Researcher: The target is an HMA domain-containing protein from Terriglobus: MTTVDVLYHFEIAPSERSVLAIARIREVYGIRRVTLDERAKTIGLEYDATRLAEPAVRQLVRRAGVMLVDPPSPEEPLEIDDPAVAQA

The starting binder is a nanobody: QVKLEESGGGLVQAGGSLRLSCAASGRTDSIYLMGWFRQTPGKERELVAAIFSGSGNTHYADSVKGRFTISRDNAKSTVYLQMNSLKPEDTAVYYCAALLIRGGSDYWGPGTQVTVSS

Predicted complex (target, then binder):
Amino acid sequence: MTTVDVLYHFEIAPSERSVLAIARIREVYGIRRVTLDERAKTIGLEYDATRLAEPAVRQLVRRAGVMLVDPPSPEEPLEIDDPAVAQA
Amino acid sequence: QVKLEESGGGLVQAGGSLRLSCAASGRTDSIYLMGWFRQTPGKERELVAAIFSGSGNTHYADSVKGRFTISRDNAKSTVYLQMNSLKPEDTAVYYCAALLIRGGSDYWGPGTQVTVSS
């Protein structure tokens, strides 16, 4: 079993409907843990990489109605954000 | 940390009622959403009902609307699931779950068995 952590960023706080949909991601086989941090504007997921690929996990979050933002690209060195826990 | 403890499960005849309780302890003021999932062997967990700590808004799965009612006590540290008009298809292990708002991971109770006989 291989557990991977990923951290996604959002700009607009999820509505109650989206938060409910985030909680329902827990229904998906392979999802171990879901973490919501409204202050940091992040949603973290711990998942079984033998069951799920990262693009599928990202799509689960997008389908919940979370407006994800990408971190700055490596070609934009100014204001470099700390790498997300997803590098695990 | 938050610790969740369910009680109130058991065996009941179809058409009967049960009331589940979930007591939360620890950093309970950080809980944003509490609710109940259920799982039958070999199937994925299903969200049954949820309640938001701030607004008090509730949500129910379509399969239980009109039969189940989620509520909380005044201290918001215990959540109840009143299950009426129970059907054999409601047989499952019921898990209490909480989602925290500030960097908290999700939390689960150990689960309580509900068995509905025909």

Where do they meet?

Modeller: Along a helical stretch of the target from Glu16 to Glu27, a strand from Arg33 to Asp37, and the loop holding Glu38 and Arg39. The nanobody's CDR1, CDR2 and framework cover the helical stretch, while CDR3 follows the strand. Numbering is sequential along each chain. All structures and binding outcomes here come from computation, not measurement.

Researcher: The first step puts valine in place of the nanobody's Ile101 and serine in place of Asp106, both in CDR3. What is the binding consequence?

Modeller: Greatly reduced predicted binding, with no reliable pose. Ile101 packs against target Glu38, while Asp106 forms a salt bridge with target Arg26. Serine cannot supply that charge, a plausible cost, though neither mutation appears alone.

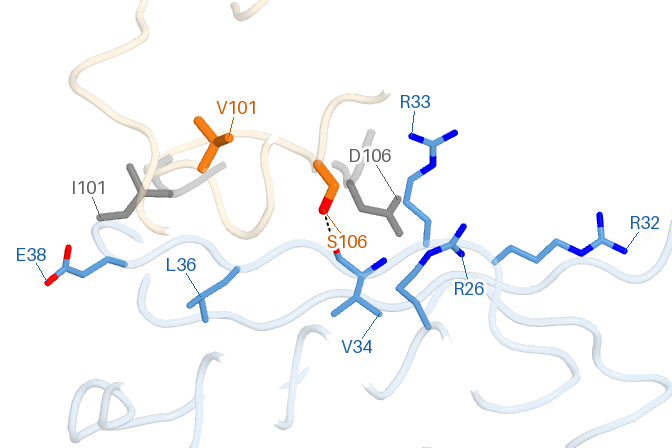
Valine at 101 and serine at 106 near target Arg26, Val34 and Glu38, with old side chains gray, new ones orange and target residues blue. Each close-up shows one of several predicted models, with close polar atoms joined by dashes; some don't hold up in repeat predictions, and the text doesn't count them.

Researcher: Is phenylalanine in place of Leu100, in CDR3, an improvement?

Modeller: Yes, a predicted improvement, and it becomes the incumbent, the design to beat. Both residues only graze target Leu36, so contacts don't explain the gain.

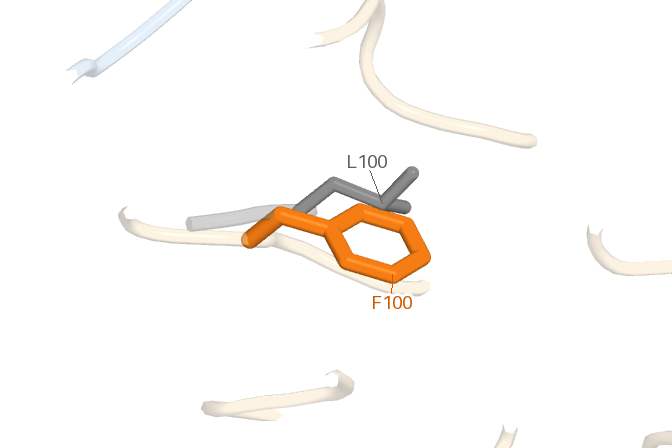
Phenylalanine replacing Leu100, with no target residue close enough to draw.

Researcher: Is binding impaired by arginine in place of Ile101?

Modeller: No, predicted binding is enhanced, and arginine stays. It gives up isoleucine's packing on target Leu36 and Glu38 but keeps the backbone hydrogen bond to Glu38 and adds a salt bridge there. Pairing with that acid probably helps.

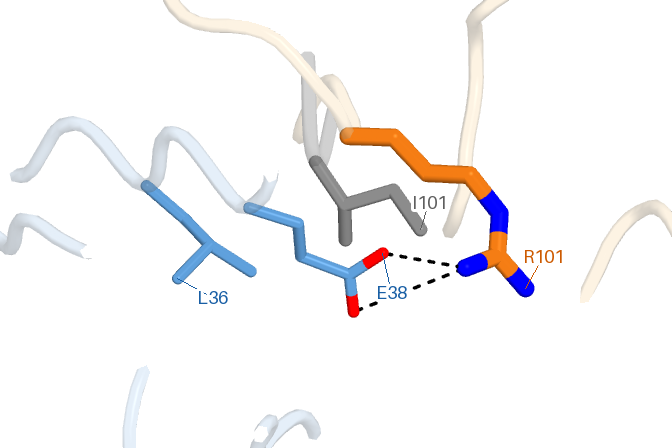
Arginine replacing Ile101 beside target Leu36 and Glu38.

Researcher: Would glutamate in place of Leu99, in CDR3, leave binding unaffected?

Modeller: No, binding is expected to drop. Leucine lightly touches target Val19, Ala23, Val34 and Leu36. Glutamate gains a salt bridge to target Arg26, but the nanobody's Tyr32 and Leu33 lose hydrophobic contacts. A charge seems ill suited to these largely nonpolar surroundings.

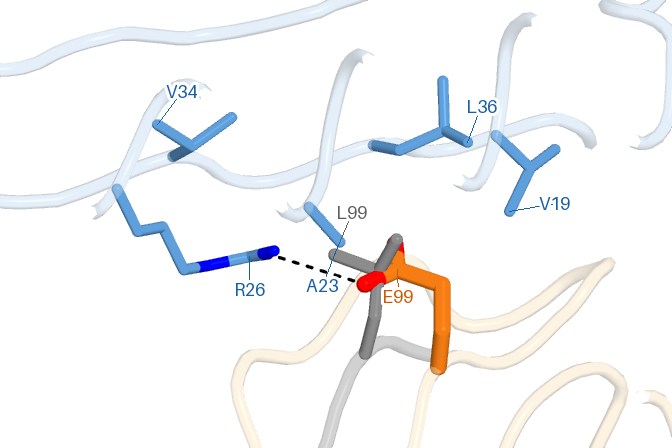
Glutamate replacing Leu99 among target Val19, Ala23, Arg26, Val34 and Leu36.

Researcher: Take tryptophan in place of Tyr32, in CDR1, with isoleucine in place of Gly103, in CDR3. Better, worse or the same?

Modeller: Far worse, as modelled. Tryptophan retains tyrosine's packing on target Val19 and Leu36 and adds Glu38, but position 103 loses its backbone hydrogen bond to Leu36. Glycine may allow a close approach that isoleucine blocks, though the two effects cannot be separated.

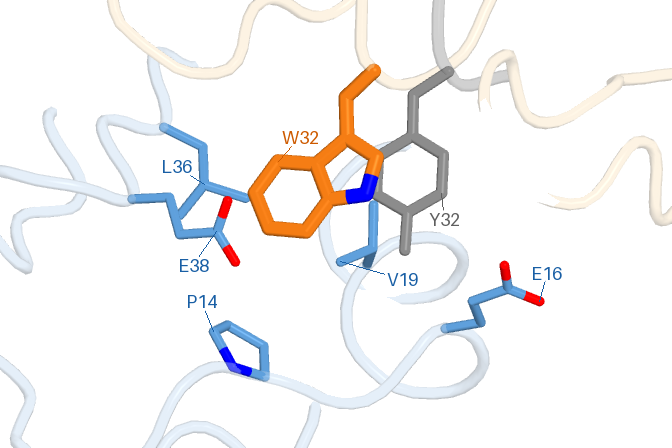
Tryptophan replacing Tyr32 near target Val19, Leu36 and Glu38.

Researcher: What follows from arginine in place of Leu33, in CDR1?

Modeller: Sharply reduced predicted binding, and no dependable pose. Leucine rests against target Leu20, a hydrophobic contact that probably cannot accommodate a long, charged side chain.

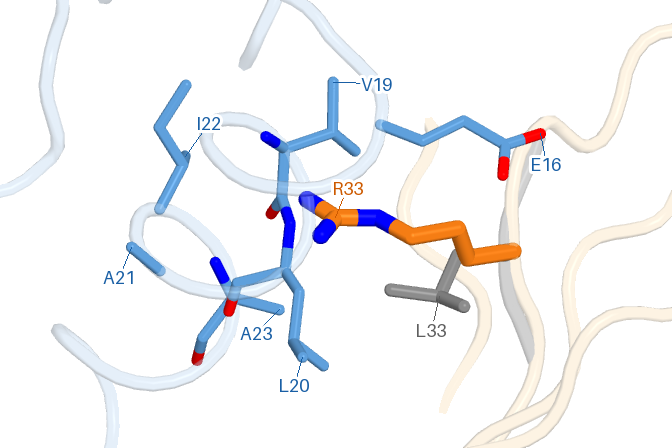
Arginine replacing Leu33 near target Val19, Leu20 and Ala23, with the variant laid onto the earlier design's pose.

Researcher: Does lysine in place of Ala97, in CDR3, with valine in place of Phe100, improve on the incumbent?

Modeller: No, it is a large predicted setback, leaving the pose uncertain. Alanine just brushes target Arg26, so lysine could bring crowding and repulsion, but losing the phenylalanine may also matter.

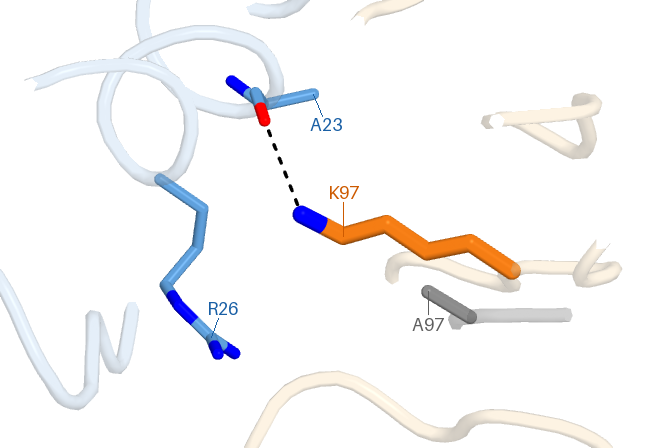
Lysine replacing Ala97 near target Ala23 and Arg26.

Researcher: Does leucine in place of Arg101 impair binding?

Modeller: Yes, in the prediction. Leucine packs on target Leu36 and Glu38 and preserves the backbone hydrogen bond, much as isoleucine does, but the salt bridge goes. Charge apparently serves better here than hydrophobic packing.

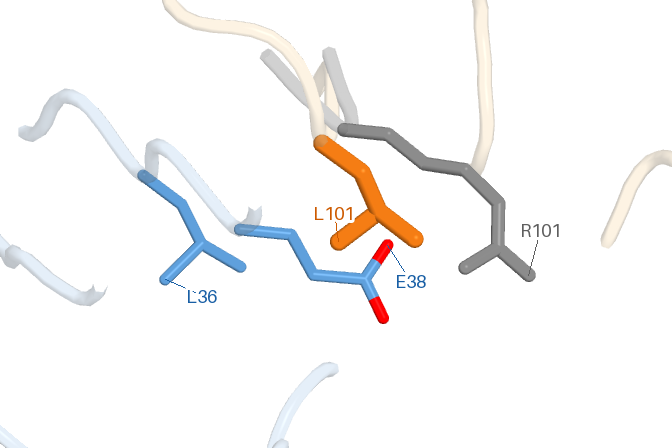
Leucine replacing Arg101 beside target Leu36 and Glu38.

Researcher: Would leucines in place of both Phe100 and Arg101 leave binding unchanged?

Modeller: No, computed binding falls. Position 100 still only skims target Leu36, and the Glu38 salt bridge disappears again. New contacts from the nanobody's Ser105 to target Arg33 evidently don't compensate.

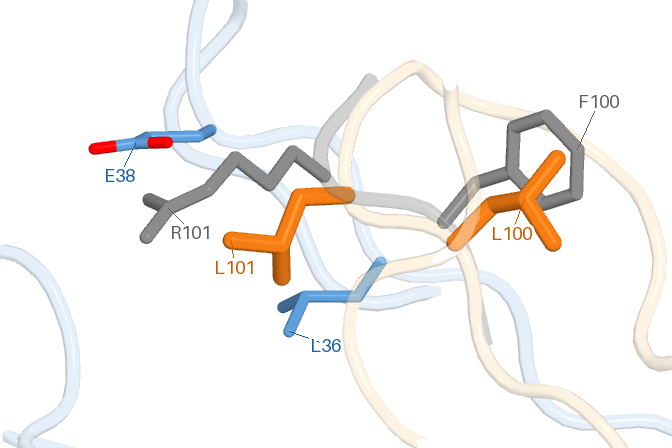
Leucines replacing Phe100 and Arg101, with target Leu36 and Glu38.

Researcher: Is asparagine in place of Ala98, in CDR3, better, worse or the same?

Modeller: Worse, by prediction. Alanine's backbone hydrogen-bonds to target Arg26, whereas asparagine hardly reaches it. The larger, polar side chain may disturb the base of the loop.

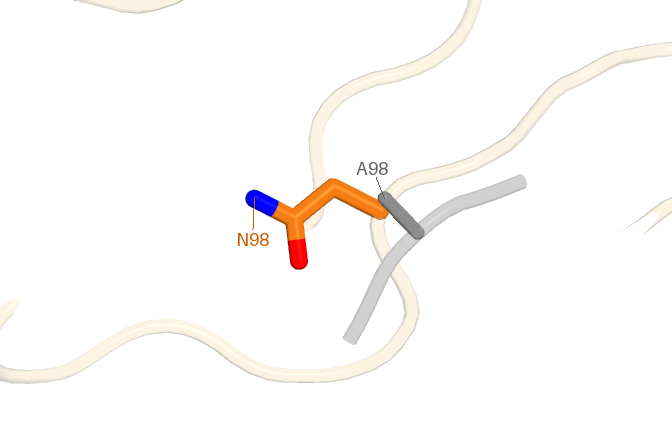
Asparagine replacing Ala98, with no target residue near enough to show.

Researcher: Summarise the effect of tryptophan in place of Phe52, in CDR2.

Modeller: Reduced predicted binding. Phenylalanine lies against target Glu16 and Val19; tryptophan keeps Glu16 but trades Val19 for Leu20. The smaller ring seems to fit this part of the helix better.

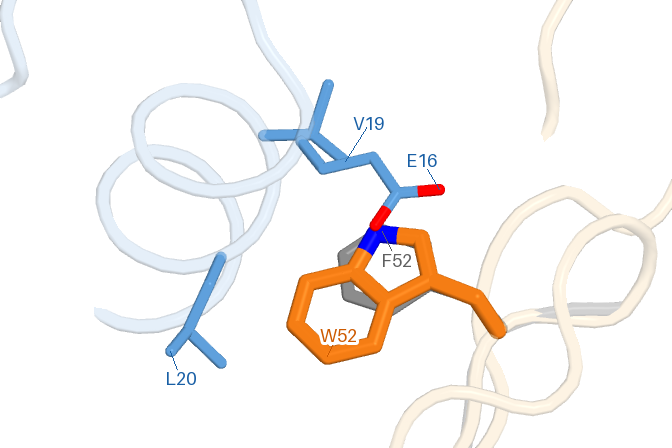
Tryptophan replacing Phe52 beside target Glu16, Val19 and Leu20.

Researcher: Is threonine in place of Ser55, in CDR2, with isoleucine in place of Gly103, an improvement?

Modeller: No, a long way backward in the model. Threonine keeps serine's hydrogen bond to target Glu16 and adds packing, while isoleucine again forfeits the backbone bond to target Leu36. That recurring loss points to position 103, without proving it.

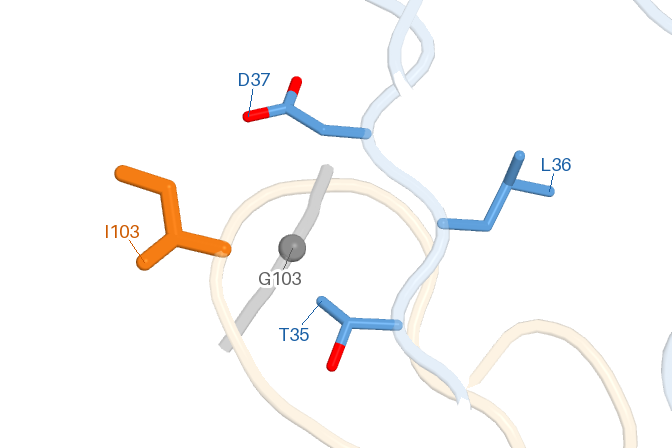
Isoleucine replacing Gly103 near target Thr35, Leu36 and Asp37.

Researcher: Is binding impaired by isoleucine in place of Phe100?

Modeller: Yes, predicted binding suffers severely. Either residue scarcely meets target Leu36, so the cause may lie within the nanobody: branching next to the backbone could distort CDR3.

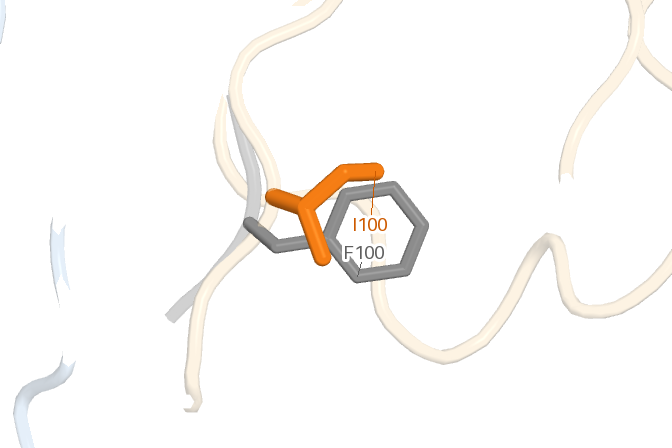
Isoleucine replacing Phe100, with no target residue within drawing range.

Researcher: Would phenylalanine in place of Arg102 and glutamate in place of Gly104, both in CDR3, leave binding unaffected?

Modeller: No, binding is expected to rise, and both join the incumbent. Arg102 sits against target Arg39, like charge beside like; phenylalanine keeps the packing without the repulsion. Position 104 only grazes target Thr35 either way. Charge relief is a plausible reason, but the credit belongs to the pair.

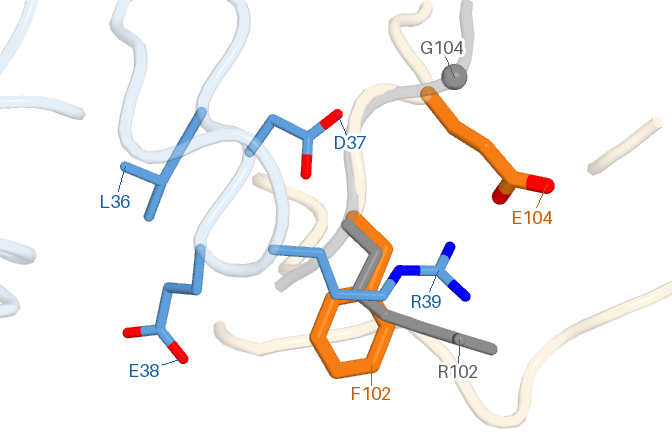
Phenylalanine replacing Arg102 and glutamate replacing Gly104, near target Leu36, Asp37, Glu38 and Arg39.

Researcher: Is lysine in place of Tyr107, in CDR3, better, worse or the same?

Modeller: Better in the prediction, so it carries forward. Tyrosine packs on and hydrogen-bonds to target Arg33, whereas lysine has no lasting contact. The nanobody's Ser105 now packs on Arg33 and Asp106 gains a backbone hydrogen bond to target Val34, though Ala98 and Leu99 lose contacts. The loop may settle better along the strand.

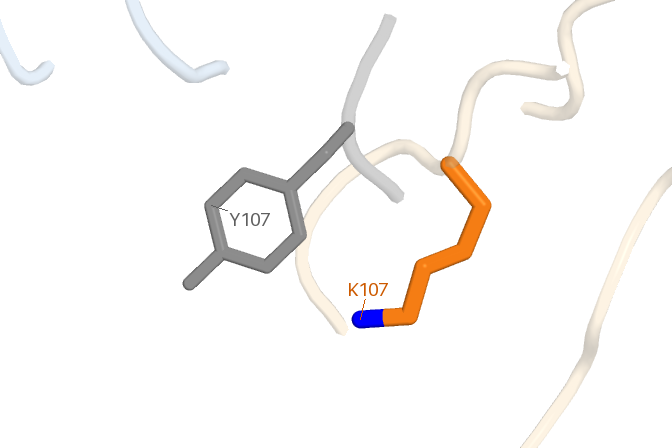
Lysine replacing Tyr107, with the old binder laid onto the new pose and no target residue close enough to draw.

Researcher: What is the consequence of phenylalanine in place of Leu99?

Modeller: Weaker modelled binding. Leucine's light touches give way to packing on target Ala23 and Arg26, but the nanobody's Tyr32 leaves target Leu36 and Ser105 leaves target Arg33. The ring may displace its neighbours.

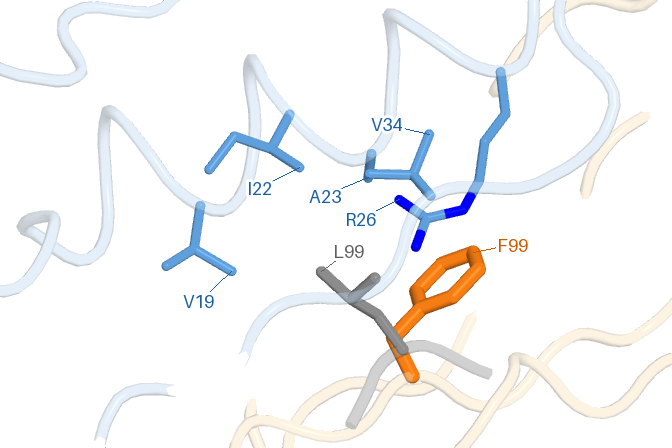
Phenylalanine replacing Leu99 among target Val19, Ile22, Ala23, Arg26 and Val34.

Researcher: Does serine in place of Phe100 improve on the incumbent?

Modeller: No, it is predicted to bind less well. The faint contact with target Leu36 is unchanged, again suggesting that phenylalanine acts indirectly, perhaps by supporting the loop.

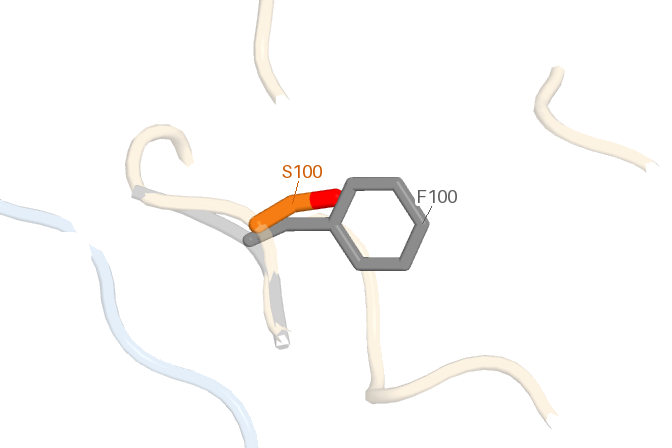
Serine replacing Phe100, with no target residue near enough to appear.

Researcher: Which design is best overall?

Modeller: The one carrying Phe100, Arg101, Phe102, Glu104 and Lys107, predicted to bind far better than the start, with a confidently modelled interface: QVKLEESGGGLVQAGGSLRLSCAASGRTDSIYLMGWFRQTPGKERELVAAIFSGSGNTHYADSVKGRFTISRDNAKSTVYLQMNSLKPEDTAVYYCAALFRFGESDKWGPGTQVTVSS

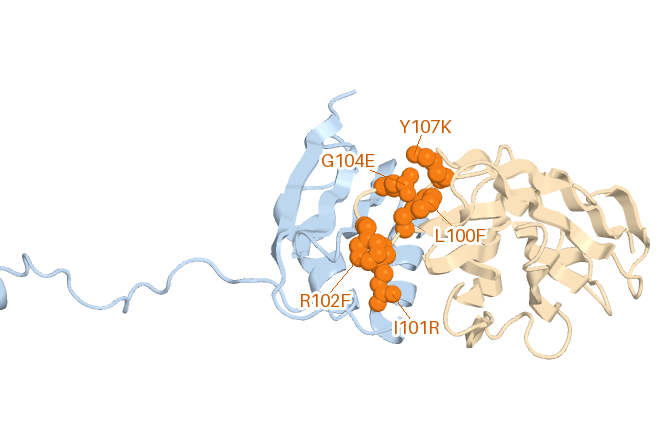
The whole final complex, with the target pale blue, the nanobody pale orange and side chains that differ from the start as orange spheres.

Researcher: What does this target want from a binder?

Modeller: The predictions favor hydrophobic cover for its Val19 and Leu20, from the nanobody's Tyr32, Leu33 and Phe52, with Ser55 and Asn57 hydrogen-bonding to target Glu16. Framework Phe37 and Trp108 pack on target Arg26, and Leu47 on target Arg24.

In CDR3, they favor backbone hydrogen bonds from positions 101, 103 and 106 to target Glu38, Leu36 and Val34, with glycine kept at 103. Charges do well when matched, Arg101 to target Glu38 and Asp106 to target Arg26. Neutral Phe102 beside target Arg39 is favored together with Glu104, as are Phe100 and Lys107 despite little direct contact.

They disfavor charge at nanobody positions 33 and 99, extra bulk at 52, 98 and 99, and beta-branched residues at 100. Even a new salt bridge or added packing can lower predicted binding when other contacts give way.